Scientist: How does a nanobody hold on to a site where greasy strand residues lie beside polar loops rich in acids? The target is a C-type lysozyme inhibitor domain-containing protein from Vibrio nereis.

Its sequence is: MNSKWLTVGALASFVVGCAQSQHKTEYLTYHCEAEKSFEVAYFPEKESAILRVSGQPYPLIQVPSGSGARYILDDKTTAENAITLYTKGNEARLELEQSVYKNCKTD

The starting nanobody is: DVQLQASGGGSVQAGGSLRLSCVASQNISNFLTLGWYRQVPGSQRERVALIVGALIFYAGSVEGRFTISRDNAKNSIYLQMNNLKPEDSAVYYCRAGRDSEYWGQGTQVTVSS

A model of the two together, with the target as the first chain:
């Protein structure tokens, strides 16, 4: 009585190079009028976000809003806002005091 | 603890210029916000100029006349004030912030007509 299933498997050795840092942080890209854009990473459990505009990150904190969501600069100080982000669904508006990014959409 | 030392105030005639300096005891690249504020007696302190990362904001009353800048190598923040007006007379305070805020002691600017 002999019956042996002979399995010949090629063992592939994977050389793991230096690990690239894998971020859980996912940025959404918003495309706006006048070919402007920015990116946002949202952290719902912390009621916060990170805005990237012109390659620089800015910490935002969510504040009460009647419709959609509103985020302001998280500087831990007075209520003077220099940066405000409004979002609703896949749409956004970014206000940098007098400069406004209008009709911004993400995929 | 962070200390901010403001200087460069003084008396000038209207149309003149001054440059304010603020030296920090720590590396200013550690702060999210750097700014200049001013206060006249009997009024609340008002924001004049603000750096947030790479973004710069000015009060409407000083835009085009004042320029905020920083020099990380010198741990310094500057306010160049051109075309000064009597209504610019105030004590000017520098501010730095991240998780806490720190204020300079102020420097007096007096503009005479």
């Amino acid at each position: 009585m002999n019956s042996k299933w002979l399995t010949v498997g090629a063992l592939a050795s994977f050389v793991v190079g230096c690990a690239q840092s894998q971020h859980k942080t996912e940025y959404l890209t918003y495309h706006c009028e006048a070919e402007k854009s920015f990116e946002v990473a949202y952290f719902p459990e912390k009621e916060s976000a990170i805005l990237r505009v012109s390659g620089q990150p800015y910490p935002l904190i969510q504040v009460p809003s009647g419709s959609g969501a509103r985020y302001i600069l998280d500087d831990k100080t007075t209520a003077e806002n220099a940066i405000t982000l409004y979002t609703k669904g896949n749409e956004a508006r970014l206000e940098l005091e007098q400069s406004v990014y209008k009709n911004c959409k993400t995929d | 603890d962070v200390q901010l030392q403001a200087s460069g105030g003084g008396s000038v005639q209207a149309g003149g210029s001054l440059r304010l300096s603020c030296v920090a005891s720590q590396n200013i690249s550690n702060f999210l916000t750097l700014g200049w504020y001013r206060q006249v007696p009997g009024s609340q302190r008002e924001r004049v100029a603000l750096i947030v990362g790479a973004l710069i904001f000015y009060a409407g009353s000083v835009e085009g006349r004042f320029t905020i800048s920083r020099d990380n190598a010198k741990n310094s923040i500057y306010l160049q004030m051109n075309n000064l007006k009597p209504e610019d007379s105030a004590v000017y305070y520098c501010r730095a912030g991240r998780d806490s805020e720190y204020w300079g002691q102020g420097t007096q600017v007096t503009v005479s007509s």

Colleague: It has to cover the nonpolar surface while leaving polar groups with partners or water. Every structure and outcome here is a model's prediction, not a measurement. Numbering runs sequentially along each chain, without an antibody scheme. At the start, binder L32 in CDR1 and V52, L55 and F57 in CDR2 cover the strands. Framework R47 pairs with target E80 and E97, and R95 in CDR3 hydrogen-bonds to target T77.

Scientist: What happens with G53→N and L55→N in the binder?

Colleague: That candidate comes out far behind in the prediction, with no reliable placement on the target. G53 only grazes target Y58, but L55 nestles against target Y58, I83 and L96. A polar amide probably suits that hydrophobic patch poorly, though either change could be responsible.

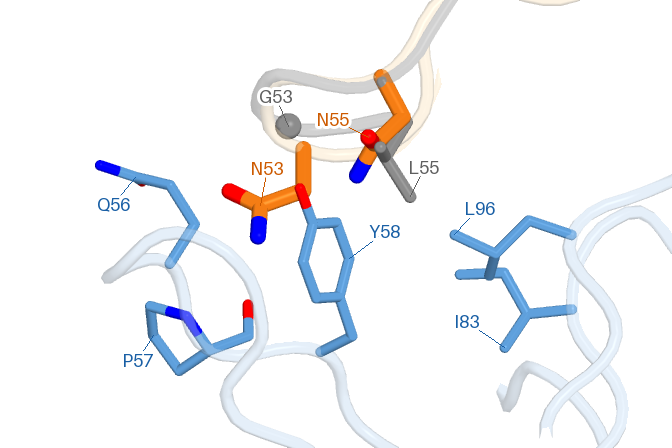
L55→N and G53→N overlaid on the earlier pose near target Y58, I83 and L96, with old side chains gray, new ones orange and target residues blue. Only one of the repeated predictions is pictured each time, with dashes for its possible hydrogen bonds; the description keeps to bonds found in a majority of the models.

Scientist: And N30→S with L32→F, both in CDR1?

Colleague: The pair is computed to be strongly unfavorable against the start. N30 has no lasting contact, whereas L32 rests on target P59, L73 and D75. The candidate finds no convincing pose, perhaps because a rigid ring fits badly there.

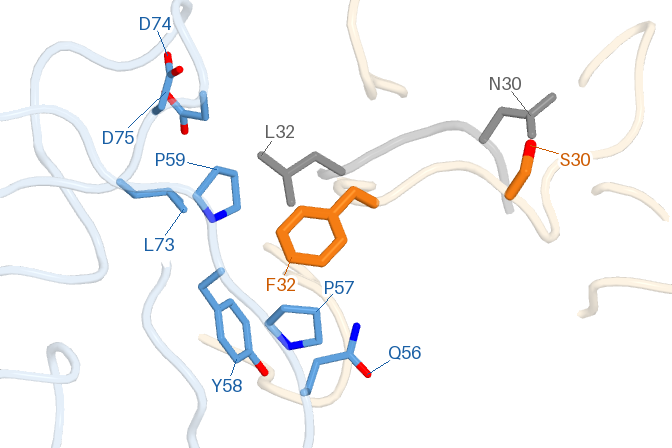
L32→F and N30→S, with target P59, L73 and D75.

Scientist: What about L32→Q with L50→N?

Colleague: It is much less likely to bind, by the model, and its position is uncertain. Both leucines turn polar, which plausibly costs L32's packing on target P59 and L73. L50 merely brushes target A82, but its share cannot be separated.

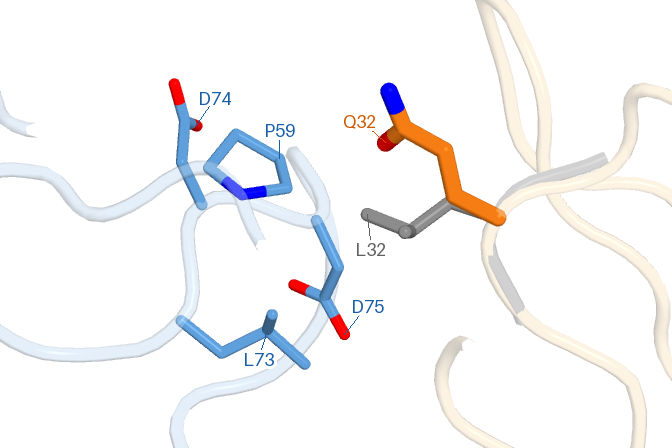
L32→Q overlaid on the earlier pose beside target P59, L73 and D75.

Scientist: Suppose L32→V comes with F57→W?

Colleague: This also falls far behind the start in the prediction, without a dependable pose. Valine may be too short to reach target P59 and L73, while tryptophan may crowd target A82, L96 and E97, where F57 sits.

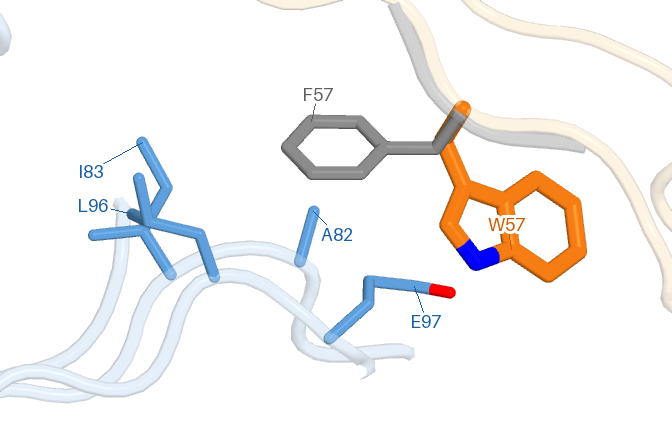
F57→W overlaid on the earlier pose near target A82, L96 and E97.

Scientist: How do A54→T in CDR2 and R98→I in CDR3 fare?

Colleague: They are computed to be very unfavorable. A54 lies against target Q56 and makes a backbone hydrogen bond to target Y58, while R98 skims target D75 and K76. No clear complex emerges; a branched side chain might disturb that close backbone approach.

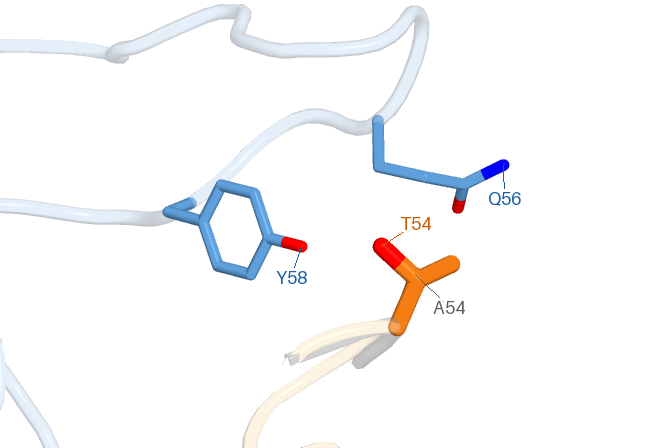
A54→T overlaid on the earlier pose beside target Q56 and Y58.

Scientist: What of L32→T together with R95→T?

Colleague: By the model, binding becomes far less likely, and no pose is trustworthy. Threonine offers less nonpolar surface to target P59 and L73 than leucine, and less reach toward target T77 than arginine. The pair does not reveal which matters.

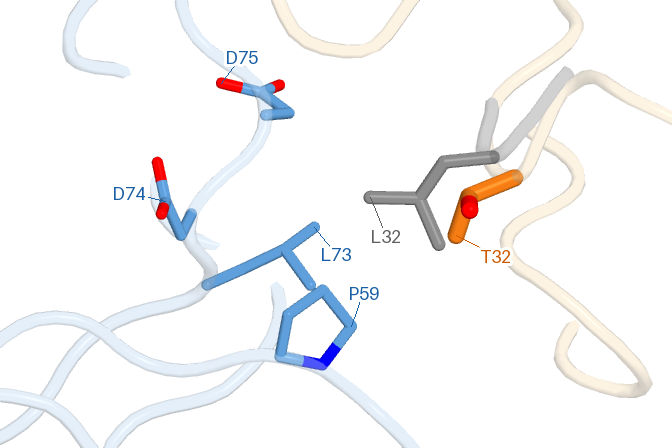
L32→T overlaid on the earlier pose near target P59, L73 and D75.

Scientist: And G53→D with R98→G?

Colleague: The prediction puts it far behind, with no settled placement. Both original residues touch the target only lightly, so contacts explain little. Adding an acid and removing a base may be unhelpful near acidic loops.

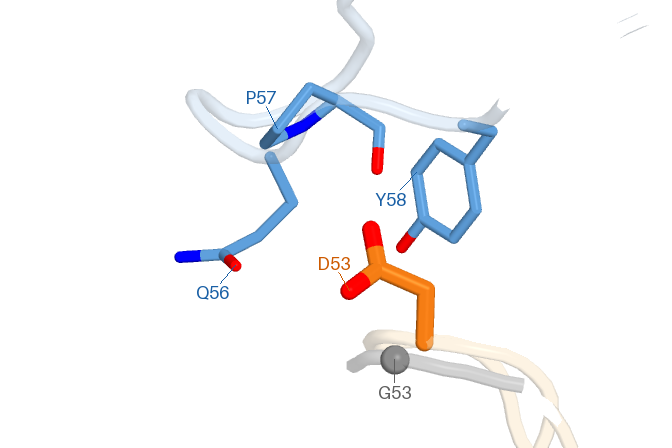
G53→D overlaid on the earlier pose by target Q56, P57 and Y58.

Scientist: What does A54→I with E101→H do?

Colleague: It is computed to be heavily unfavorable, leaving the binding mode unresolved. E101 in CDR3 only grazes target T77. Isoleucine, like threonine, puts a branch where alanine fits against target Q56 and Y58, so crowding is again plausible.

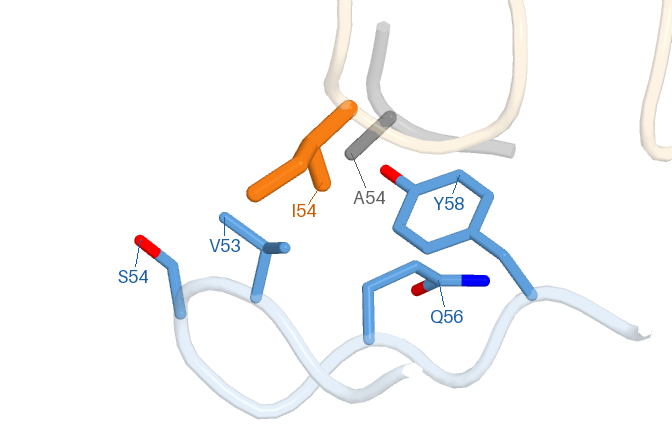
A54→I, with target V53, Q56 and Y58.

Scientist: How about L55→W and D99→A?

Colleague: That candidate is much less likely to bind than the start, by the model, and cannot be placed reliably. D99 hardly meets target K76. Tryptophan stays hydrophobic but may be too large for leucine's place among target Y58, I83 and L96.

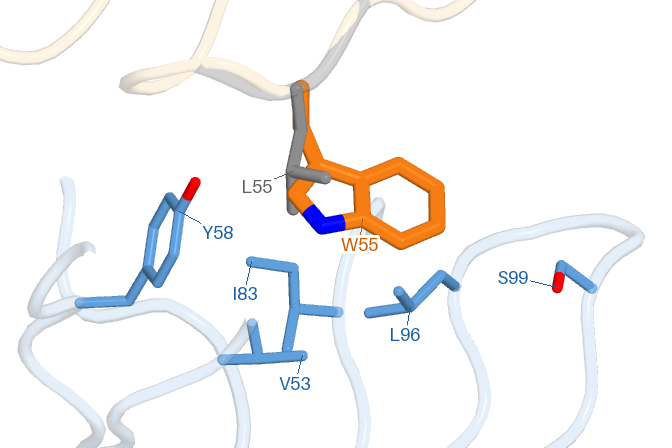
L55→W overlaid on the earlier pose among target Y58, I83 and L96.

Scientist: And F57→L with D99→N?

Colleague: This comes out ahead in the prediction and becomes the best design so far. L57 keeps phenylalanine's contacts with target A82, L96 and E97, and N99 now rests against target K76. Binder Y37 gains a hydrogen bond to target E80, R47 packing with target A82, and R95 a salt bridge to target D75. A54 loses its packing with target Q56, as does R95 with target T77. A smaller side chain may seat better, and removing an acid may ease repulsion, but neither change is isolated.

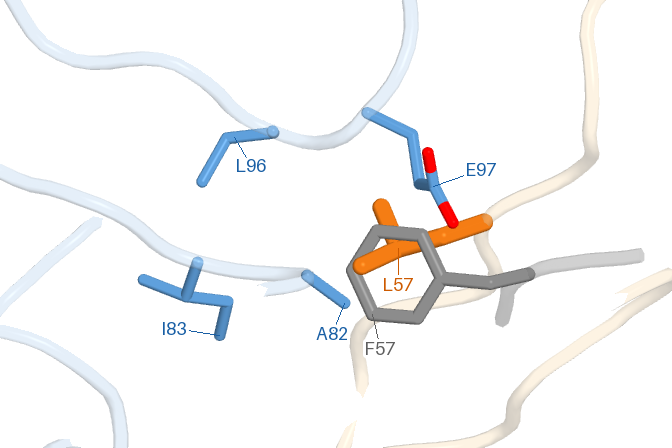
F57→L, with target A82, I83, L96 and E97.

Scientist: Carrying both forward, what about L57→I and Y58→I in the binder's CDR2?

Colleague: The pair is computed to be unfavorable. I57 keeps the same partners, and I58, like the tyrosine, just brushes target E97 and Q98. Binder E101 gains a hydrogen bond to target T78, while Y37, R47 and R95 lose their links to target E80. Contacts at the changed positions offer no explanation.

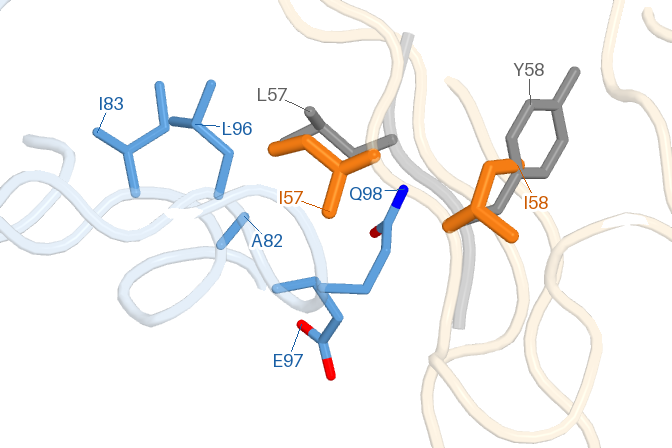
L57→I and Y58→I, with target A82, L96, E97 and Q98.

Scientist: What if the binder takes Y58→R and S100→N?

Colleague: It lands behind the best design so far in the prediction. Position 58 still skims target E97 and Q98, and position 100 still skims target T77. Binder R95 loses its salt bridge to target E80, but the cause of the decline is unclear.

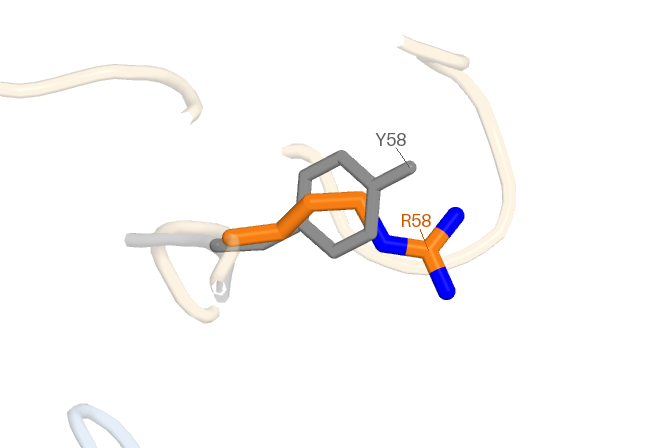
The binder's Y58→R, with no target residue close enough to be drawn.

Scientist: And G53→V with E101→D?

Colleague: They come out about level in the prediction, so neither is kept. Binder V53 leans on target Q56 and Y58, where glycine made little contact. D101 keeps glutamate's contact with target T77 and adds packing and hydrogen bonds with T78. Binder T33 bonds to target D75, and R47 to the backbone of target T78, but links to target E80 disappear. New contacts need not bring a net gain.

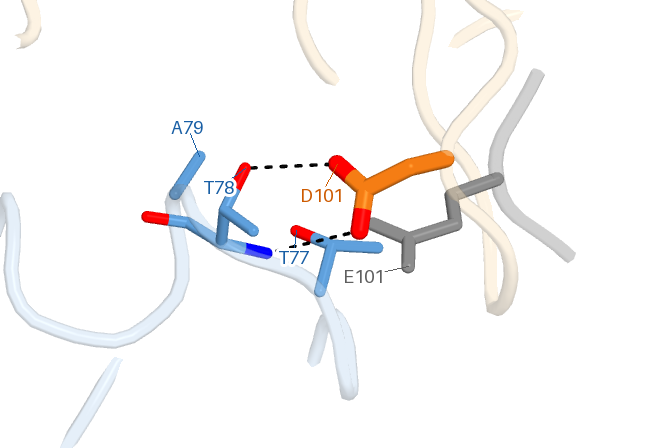
E101→D, with target T77, T78 and A79.

Scientist: How do Y58→N and R95→A in the binder fare?

Colleague: They are computed to be strongly favorable, and both join the best design so far. N58 remains at the fringe of target E97 and Q98. A95 has no steady contact, giving up arginine's salt bridges to target D75 and E80 and its hydrogen bond to T77. Binder T33 now bonds to target D75, Y37 to target T78, and R47 to that threonine's backbone. Y37 and R47 let go of target E80, and L32 of target D75. Removing a long side chain may let the target loop settle against the binder, though N58 could contribute.

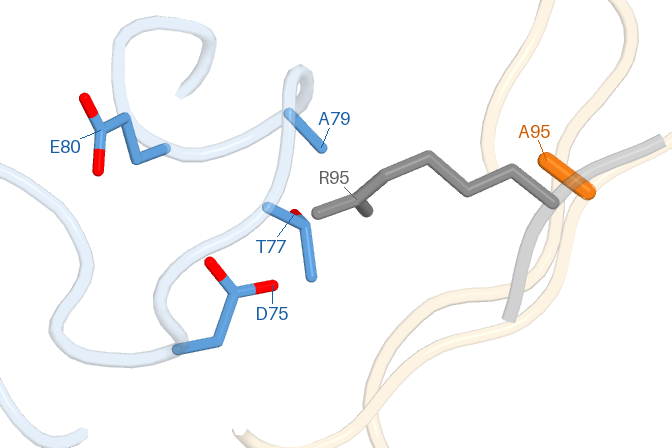
R95→A, with target D75, T77, A79 and E80.

Scientist: From there, what do A54→S and L57→I do?

Colleague: They make binding far less likely, by the model. S54 keeps the backbone hydrogen bond to target Y58 but loses alanine's packing with target Q56. I57 holds target A82 and E97 but not L96, and binder L55 slips off target V53. Looser packing across CDR2 is a reasonable inference.

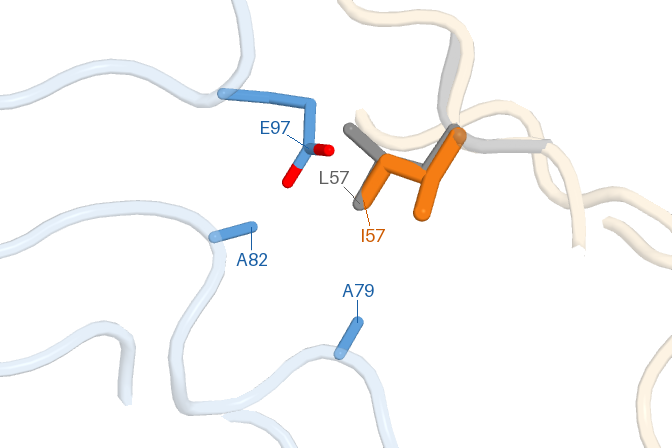
L57→I near target A79, A82 and E97, with the earlier binder overlaid on the new pose.

Scientist: And T33→S with R98→Y?

Colleague: That candidate trails far behind in the prediction, with no credible pose. T33 hydrogen-bonds to target D75, while R98 only grazes target D75 and T77. Serine keeps the hydroxyl but may hold it less firmly, and tyrosine removes a positive charge near an acid. Either could matter.

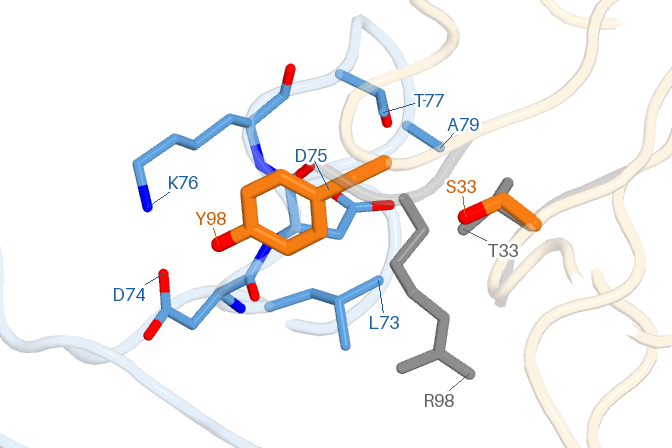
R98→Y and T33→S overlaid on the earlier pose near target D75, K76 and T77.

Scientist: Which design is best overall?

Colleague: The one carrying F57→L, Y58→N, R95→A and D99→N. It comes out far ahead of the start in the prediction, with a confidently modelled interface.

Its sequence is: DVQLQASGGGSVQAGGSLRLSCVASQNISNFLTLGWYRQVPGSQRERVALIVGALILNAGSVEGRFTISRDNAKNSIYLQMNNLKPEDSAVYYCAAGRNSEYWGQGTQVTVSS

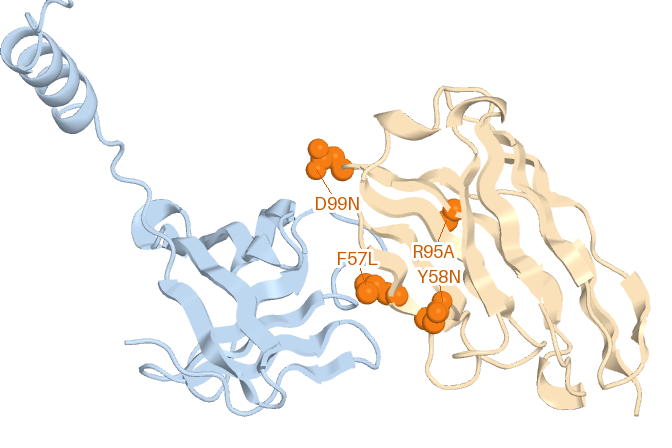
The whole final complex, with the target pale blue, the binder pale orange and side chains that differ from the start as orange spheres.

Scientist: So what does this target want from a binder?

Colleague: On the strands, the predictions favor medium-sized aliphatic side chains: binder L32 on target P59 and L73, V52 on target Y58 and L73, L55 on target V53 and Y58, and L57 on target L96 and neighboring A82 and E97. A small A54 sits against target Q56, with its backbone hydrogen bond to target Y58.

Along the loops, they favor polar partners. Binder T33 and the backbone of N99 meet target D75, while Y37, R47 and E101 hydrogen-bond to target T78. R47 also bonds to target N81 and pairs with E97, and binder L50 and W103 cover target A79 and T78, respectively. The favored design has alanine at 95 and asparagine at 58, even at the cost of salt bridges.

The predictions argue against polar or aromatic replacements at binder 32 and 55, valine at 32, anything tried larger than alanine at 54, and isoleucine or tryptophan at 57. Every candidate replacing R98 also falls far behind, despite its light contact. Because the changes all come in pairs, each of these cautions remains an inference.